The target is dUTP diphosphatase, the enzyme that hydrolyses dUTP to dUMP and pyrophosphate. The site consists of β-strands and adjoining loops, where exposed backbone and a hydrophobic patch are bordered by charged residues.

Target sequence: MPSGRKNQIPVVLEEYLDGFGNARMPIRAHSDDAGFDLFVARETLVPAHGFADVPSGVRMQLPNGYWGMLTGRSSTIRKRGLLVVQGIIDTGYTGELFSAVWNLTDKPVLIEEGDRVAQLIILPNSTQQSVLRRSDGLGDTKRGSNGFGSSGR

Starting sequence of the 85-residue minibinder: MREERRRKLREALRELAERLRKAIEEGEVSSVPAPKFPGSSSEFSGYNKDLKEYKLRYDKEKNKFIIGGDAKALLELLEAYLKED

In silico complex, binder last:
């Protein structure tokens, strides 16, 4: 059993000496949210049908045995037509977190400092605890080879 | 409210576009003087629909923007944004 303490994840916020960026601690808006919202550190202009790297000004050191997944927030695609490319943050990465954001609209979109377009989900690294073994066949399961769309509901 | 910041940003981007256009016409597009509104202390980059990369990095020592990638792609982006008003 854990000691009753949560993982402590060191976070370093970029200091913008020119005064024109602002890095903020990622937050969970609600206690049951799956991810930490990332704040945009400075204005980023995204071309129509193009993409840009959106800075967070955040660096962090994930605990051994964990990785981070960058993904979009629900409102990002639905309200802004922006698609966040899903990112994998490996345990050893301590560089700035950038979100690659595609603009699905016909006009340039300005992403402003302080916007929240992406979130970070921190996950146990179960792959690190796994070994793949080649097999001639697979056992039967309730699902079998049925995938999405085959069940209908 | 950040309406003043947005207005200052648009002014800076217009000035940047003018300086960038001039540099392209002169055939030397490695850097341009930074506009009055604040530059970035970090790199940013992106790709337009034709996958032309653009990069802009602020050089605080020289108070200049270093232009990487395709300068015309950056100019087209700035001009398209400035037309939205």
């Amino acid at each position: 059993m854990p000691s009753g303490r949560k993982n402590q994840i060191p976070v370093v916020l970029e200091e913008y000496l020119d005064g024109f960026g602002n890095a903020r601690m990622p937050i969970r808006a609600h206690s049951d949210d799956a991810g930490f919202d990332l704040f945009v550190a400075r204005e980023t202009l995204v071309p129509a049908h193009g993409f840009a790297d959106v800075p967070s000004g955040v660096r962090m050191q994930l605990p051994n045995g964990y990785w981070g997944m960058l993904t979009g927030r629900s409102s990002t695609i639905r309200k802004r037509g922006l698609l966040v490319v899903q990112g994998i943050i490996d345990t050893g990465y301590t560089g700035e977190l950038f979100s690659a954001v595609w603009n699905l609209t016909d006009k340039p979109v300005l992403i402003e400092e302080g916007d929240r377009v992406a979130q970070l989900i921190i996950l146990p690294n179960s792959t690190q605890q796994s070994v793949l073994r080649r097999s001639d066949g697979l056992g039967d399961t309730k699902r079998g080879s049925n995938g999405f769309g085959s069940s209908g509901r | 409210m950040r309406e003043e910041r947005r207005r200052k940003l648009r002014e800076a981007l217009r000035e940047l576009a003018e300086r960038l256009r001039k540099a392209i016409e002169e055939g030397e597009v490695s850097s341009v003087p930074a506009p009055k509104f604040p530059g970035s202390s970090s790199e940013f980059s992106g790709y337009n629909k034709d996958l032309k990369e653009y990069k802009l990095r602020y050089d605080k020592e020289k108070n200049k923007f270093i232009i990487g990638g395709d300068a015309k792609a950056l100019l087209e982006l700035l001009e398209a944004y400035l037309k939205e008003d």

All structures and binding outcomes described here are computational predictions, and none has been tested by experiment.

In the starting design, binder strand 2 pairs with the target backbone at F51, and binder helix 2 covers target L45, P47, P108 and L110. Arginines on binder helix 1 meet target E43 and E112, while a binder loop lies against target F20 and R42. Every substitution is in the binder, and each variant is built on and compared with the current lead, initially the starting design.

## Variant 1

With S42->F, predicted binding is stronger. The loop serine only grazes target R42, whereas the phenylalanine rests against target E43. The added packing probably outweighs the loss of the salt bridge between binder E84 and target K107, and binder S41 also gains contact with target F20. This variant becomes the current lead.

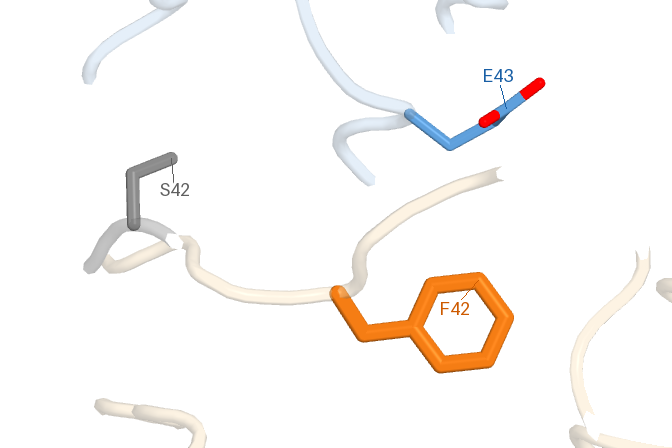
S42->F beside target E43, with the old binder laid onto the new pose (old side chain gray, new side chain orange, target residues blue). Here and below, any dashes link polar atoms that lie close in one sampled model; the text counts only contacts that most of the models share.

## Variant 2

N48->S, K49->L and Y54->F together make predicted binding much weaker. The shorter serine largely gives up the asparagine's packing against target P47, while leucine touches target H49 as lysine does. Phenylalanine stays on target P47 but lacks the hydroxyl that bonds to the backbone of target L45. This variant alone cannot apportion the loss.

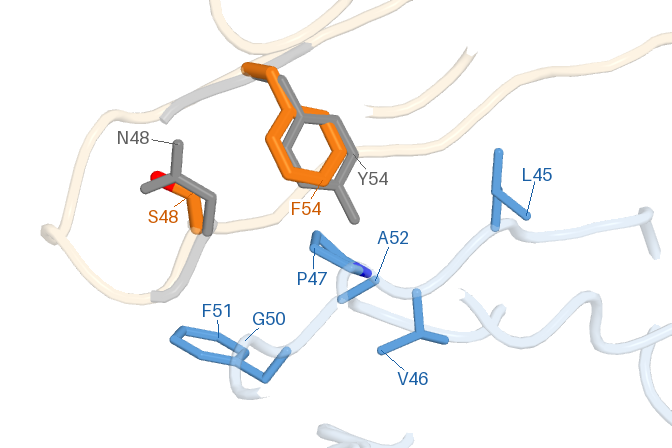
Y54->F and N48->S with target L45, V46, P47, G50, F51 and A52.

## Variant 3

The variant carrying R5->L and Y47->E is predicted to bind worse. Leucine on helix 1 cannot replace the arginine's salt bridge to target E43. On strand 2, glutamate keeps both backbone pairing and packing with target F51, though a carboxylate is probably a poorer partner for that ring. Either substitution could be responsible.

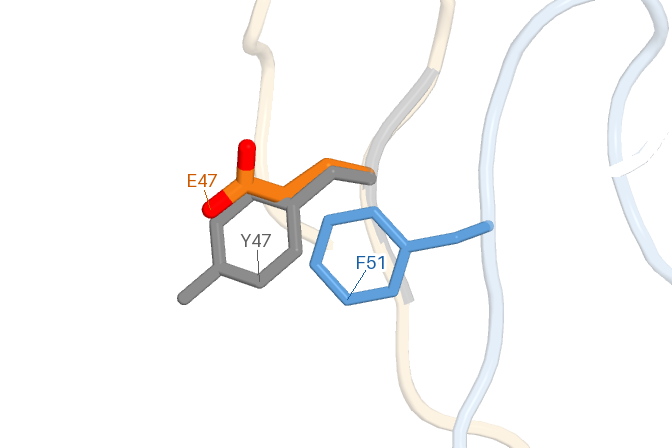
Y47->E beside target F51.

## Variant 4

Combining S40->R, F44->E and Y81->K is predicted to be very harmful. The binder can no longer be placed reliably, so its new contacts are unknown. In the current lead, S40 hydrogen-bonds to target E113, F44 lies against target T44 and L45, and Y81 covers target L45, P108 and L110. Replacing aromatic rings with charges over this largely nonpolar surface is a plausible cause.

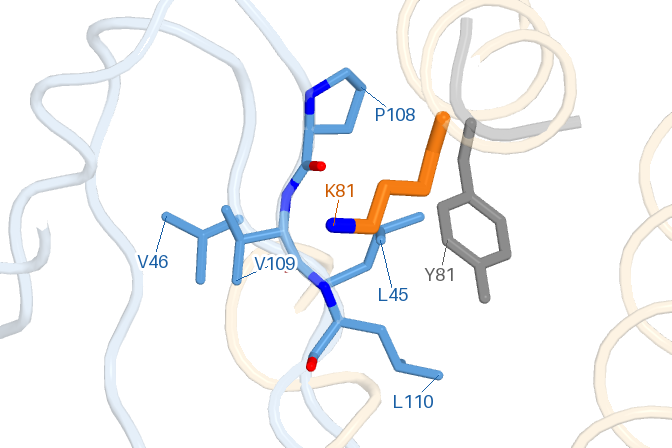
Y81->K near target L45, P108 and L110, with the variant laid onto the earlier design's pose.

## Variant 5

Predicted binding is far weaker with F44->L, A73->P and L77->V. Leucine on strand 2 leaves target T44 and hardly reaches target L45, and valine on helix 2 falls short of target P108. Position 73 has no stable target contact in either form, but proline may distort the helix. Binder N48 and A80 also lose their packing, suggesting a general loosening over the hydrophobic patch.

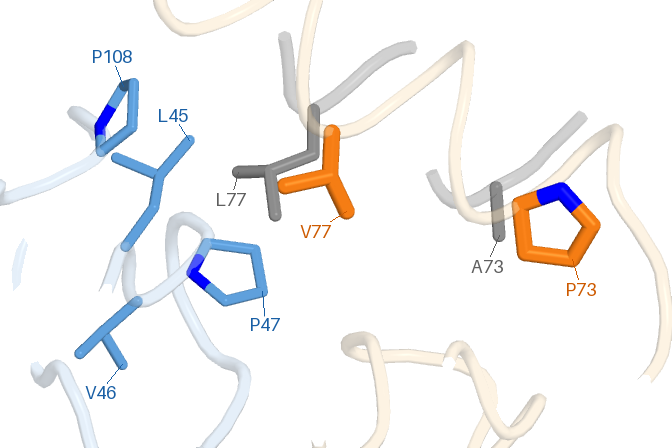
L77->V and A73->P with target L45, V46, P47 and P108.

## Variant 6

Y54->F and Y58->F leave predicted binding about the same. Both strand 3 rings keep their partners, position 54 on target P47 and position 58 on target F20, and the latter now also touches target D18. The hydrogen bond to the backbone of target L45 disappears at no evident net cost. Neither substitution is carried forward.

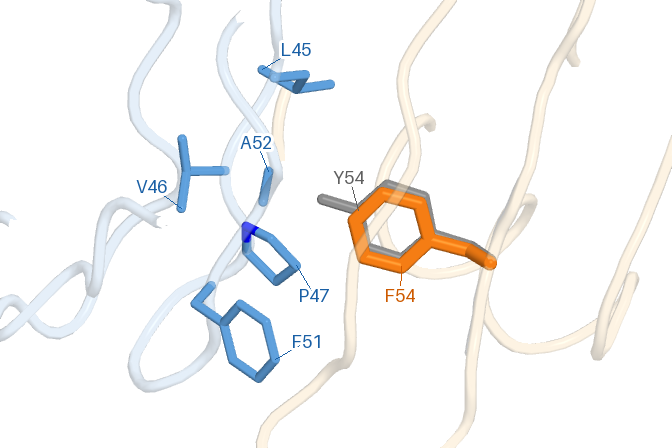
Y54->F with target L45, V46, P47, F51 and A52.

## Variant 7

S45->Y is predicted to be harmless, but brings no gain and is not kept. This strand 2 position pairs with target D53 through backbone atoms, which tyrosine supplies just as serine does, and the ring adds no contact. Binder E84 regains its salt bridge to target K107 without apparent benefit.

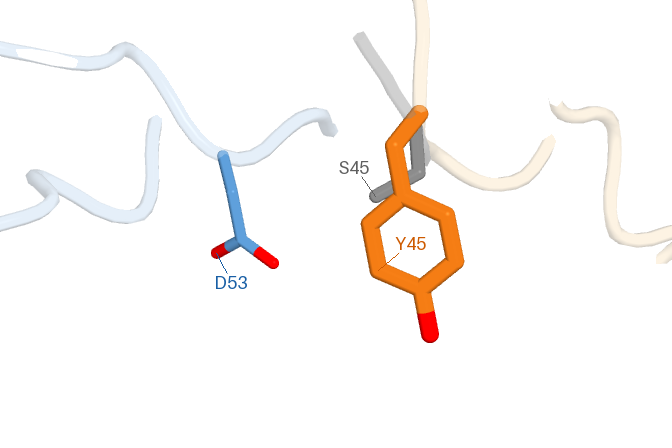
S45->Y opposite target D53.

## Variant 8

With S41->Q and L77->I, the design is predicted to bind worse. Glutamine preserves the loop's contact with target F20. Isoleucine keeps target L45 and P47 but loses target P108, which binder E84 now touches. A β-branched side chain may fit this helical position less well than leucine, although the loop change could also contribute.

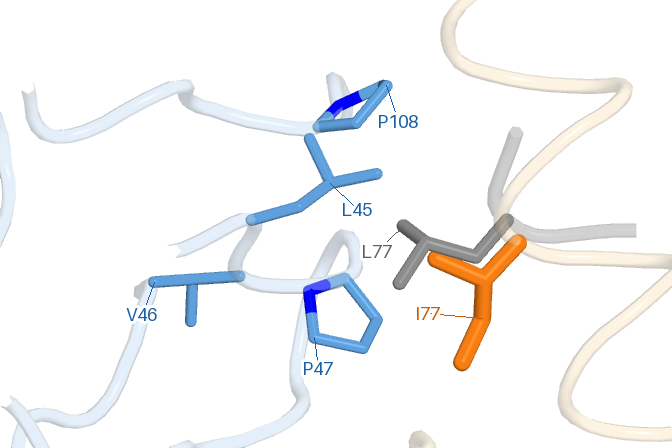
L77->I with target L45, V46, P47 and P108.

## Variant 9

Predicted binding is essentially unchanged by G39->T and Y58->I. Threonine, like glycine, only brushes target F20, and isoleucine takes over the tyrosine's packing on that ring. Position 58 therefore seems not to need an aromatic side chain. Binder F42 loses contact with target E43, and the current lead stays.

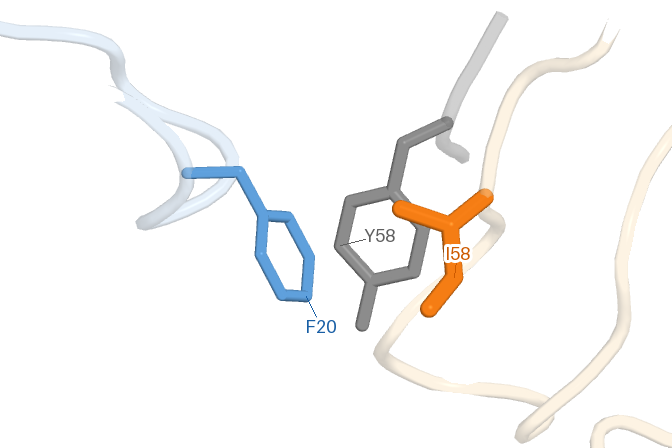
Y58->I beside target F20.

## Variant 10

L9->K makes little difference to predicted binding and is not adopted. The helix 1 leucine makes only marginal contact with target E43 and L110, while lysine packs against that glutamate and forms a salt bridge with it. Binder R5 loses its own bridge to the same residue, so one charge pair appears simply to replace another.

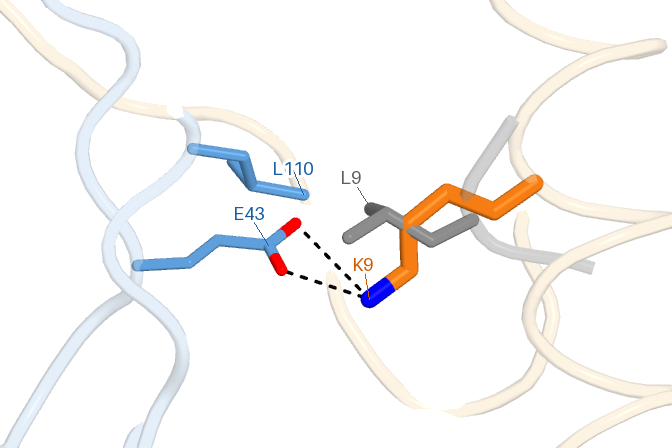
L9->K with target E43 and L110.

## Variant 11

On its own, Y58->V is predicted to be neutral. Even the small valine reaches target F20, in keeping with the tolerance of phenylalanine and isoleucine here, so a modest nonpolar contact seems sufficient. Packing against target E43 passes from binder F42 to F44. The current lead keeps Y58.

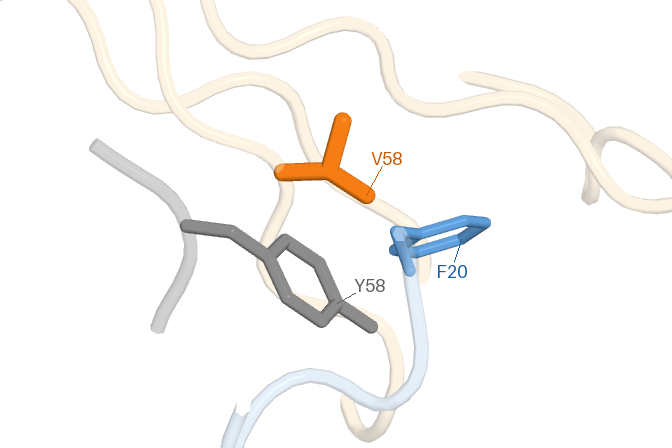
Y58->V beside target F20.

## Variant 12

S45->K, Y47->F and L77->T jointly weaken predicted binding. With lysine at position 45, the backbone pairing with target D53 is lost. Phenylalanine retains the pairing and packing with target F51, and threonine still touches target L45, P47 and P108, but brings a hydroxyl to a nonpolar surface. Looser strand pairing and this polarity mismatch are both plausible causes, and an effect at position 47 cannot be excluded.

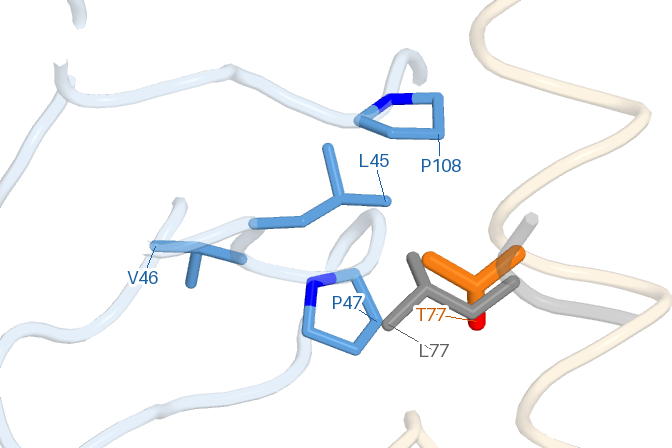
L77->T with target L45, V46, P47 and P108.

## Variant 13

A binder with L78->K, Y81->T and E84->L is predicted to bind much worse. No dependable bound arrangement emerges. In the current lead, L78 grazes target L45, E84 rests against target K107, and Y81 spans target L45, P108 and L110. Variant 4 also removes the ring at position 81 and ends the same way, which suggests an anchoring role, although neither variant isolates it.

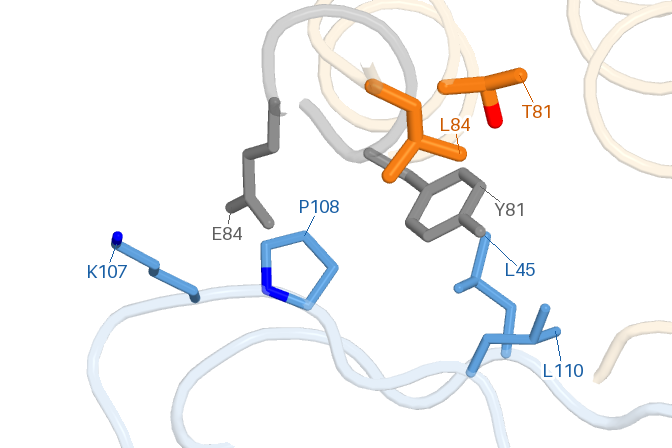
Y81->T and E84->L near target L45, K107, P108 and L110, with the variant laid onto the earlier design's pose.

## Variant 14

Y54->F alone has no appreciable effect on predicted binding and is not retained. The ring remains on target P47, and the lost hydrogen bond to the backbone of target L45 appears dispensable. The large drop in variant 2 thus probably arises from N48->S, K49->L or a combined effect.

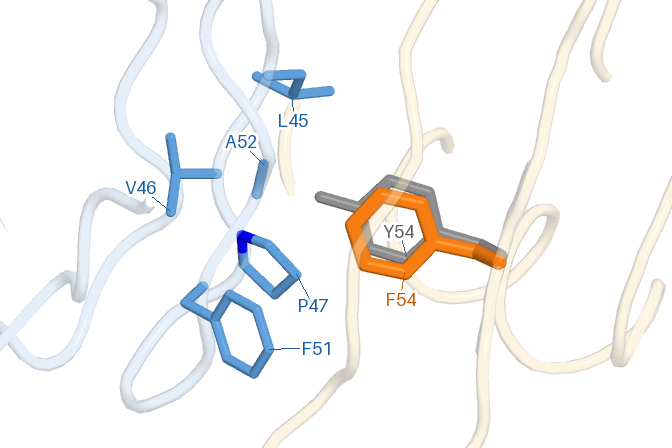
Y54->F with target L45, V46, P47, F51 and A52.

## Variant 15

The pair R6->Y and E84->W is predicted to be harmful. Tyrosine gives up the helix 1 salt bridge to target E112 for a glancing contact with target L110, while tryptophan lies against target K107 as glutamate does. Binder S41 and F42 also lose their packing. The missing charge pair is a likely contributor, but is not tested separately.

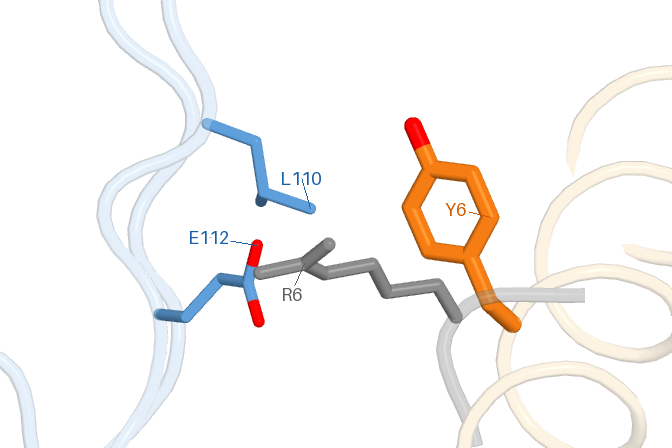
R6->Y with target L110 and E112.

## Variant 16

The pair E43->F and S45->N is predicted to be helpful. The binder's loop glutamate scarcely reaches target R42, whereas phenylalanine settles against target R42, P55 and F98, and its backbone hydrogen-bonds to target E43 and T44. Asparagine keeps the backbone pairing with target D53 and adds a hydrogen bond to its side chain. Binder E84 also recovers its salt bridge to target K107. The substitutions seem to extend and reinforce the strand pairing, and both enter the current lead, their separate contributions unresolved.

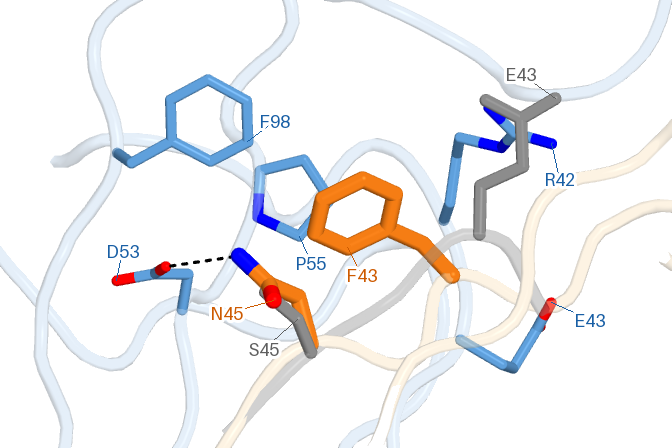
E43->F and S45->N with target R42, E43, D53, P55 and F98.

## Variant 17

With Y47->F, predicted binding is much weaker. The direct contacts do not explain this, since backbone pairing and packing with target F51 both persist. Elsewhere, binder F44 leaves target T44, and binder Y54 loses its hydrogen bond to target L45, although that bond is dispensable in variant 14. The hydroxyl of Y47 may help position the binder's sheet indirectly.

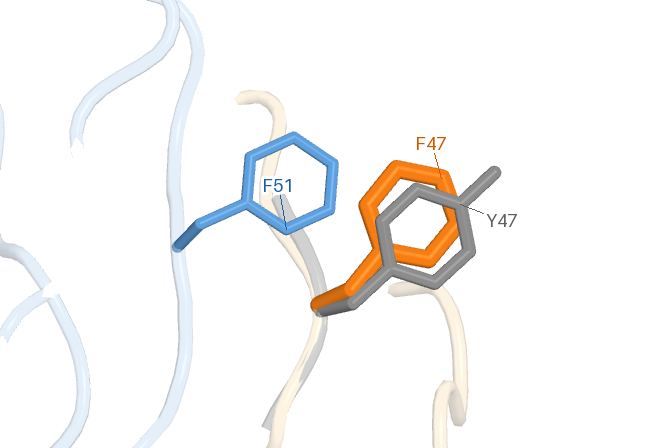
Y47->F beside target F51.

## Variant 18

Together, R2->P, S40->Q and Y81->H leave predicted binding roughly level. Proline removes the arginine's salt bridges to target E112 and D115, while glutamine gains packing on target F20 and a hydrogen bond from its backbone to target R42. Histidine loses target L110 but keeps a ring over target L45 and P108. Gains and losses may cancel, and the current lead is unchanged.

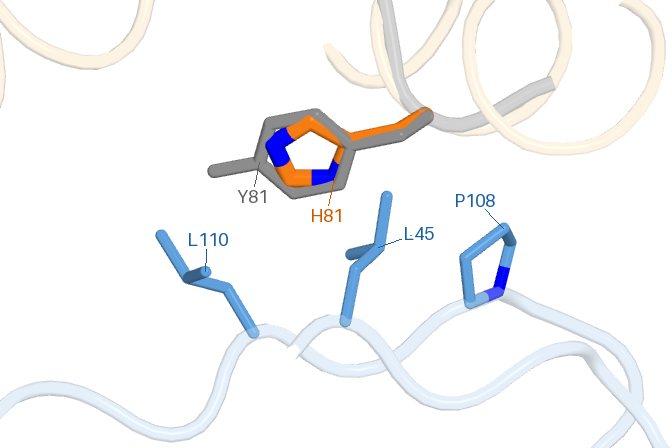
Y81->H with target L45, P108 and L110.

## Variant 19

The design with L9->N, S41->G and E84->Q is predicted to bind better. On helix 1, asparagine exchanges the leucine's packing against target E43 and L110 for a hydrogen bond to that glutamate. Glycine, like serine, makes little contact, but may let the loop adopt a less strained shape. Glutamine gives up the salt bridge and most of the contact with target K107. The contacts explain the gain only partly, and all three substitutions are carried forward.

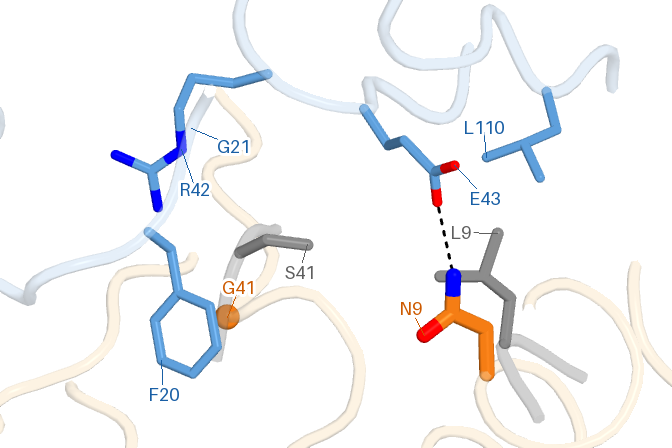
S41->G and L9->N with target F20, G21, R42, E43 and L110.

## Final design and target preferences

Variant 19 is the best design overall, carrying L9->N, S41->G, S42->F, E43->F, S45->N and E84->Q. It is predicted to bind far better than the starting design, and its interface is modelled with confidence.

Final sequence: MREERRRKNREALRELAERLRKAIEEGEVSSVPAPKFPGSGFFFNGYNKDLKEYKLRYDKEKNKFIIGGDAKALLELLEAYLKQD

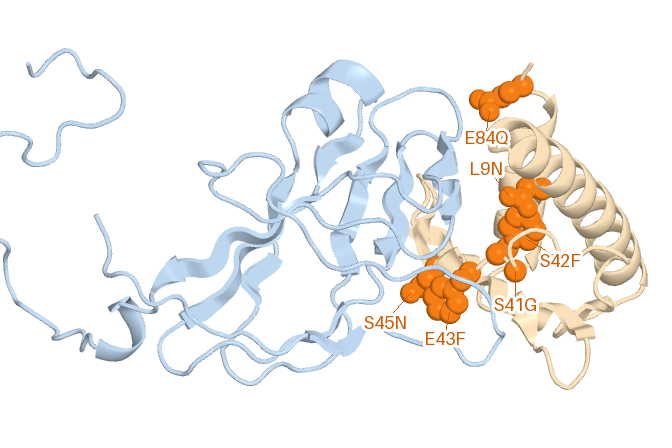
The final complex, with the target pale blue, the binder pale orange and the side chains that differ from the start as orange spheres.

The predictions favor a binder strand that pairs with the backbone of target F51 and D53. Along it, they favor tyrosine at binder position 47, where even phenylalanine is very costly, and a hydrogen-bonding asparagine at 45 together with phenylalanine at 43 against target R42 and P55. Phenylalanine at binder position 42 helps when introduced, although its contact does not persist in the final model. Binder N48 and K49, facing target P47 and H49, are best retained.

The hydrophobic patch of target L45, P47, P108 and L110 is best covered by phenylalanine at binder position 44, leucine at 77 and rings at 54 and 81. The target's acidic border suits binder R5 and R6, which pair with target E43, E113 and E112, and accepts a polar partner such as binder N9. Binder position 58 tolerates various nonpolar side chains against target F20, and neither the hydroxyl of binder Y54 nor a salt bridge to target K107 appears necessary.

Besides Y47->F, the predictions argue against β-branched residues at binder position 77, charged or smaller nonaromatic residues at 44 and 81, proline within helix 2, and removal of R5 or R6, though each of these is inferred from variants with several substitutions.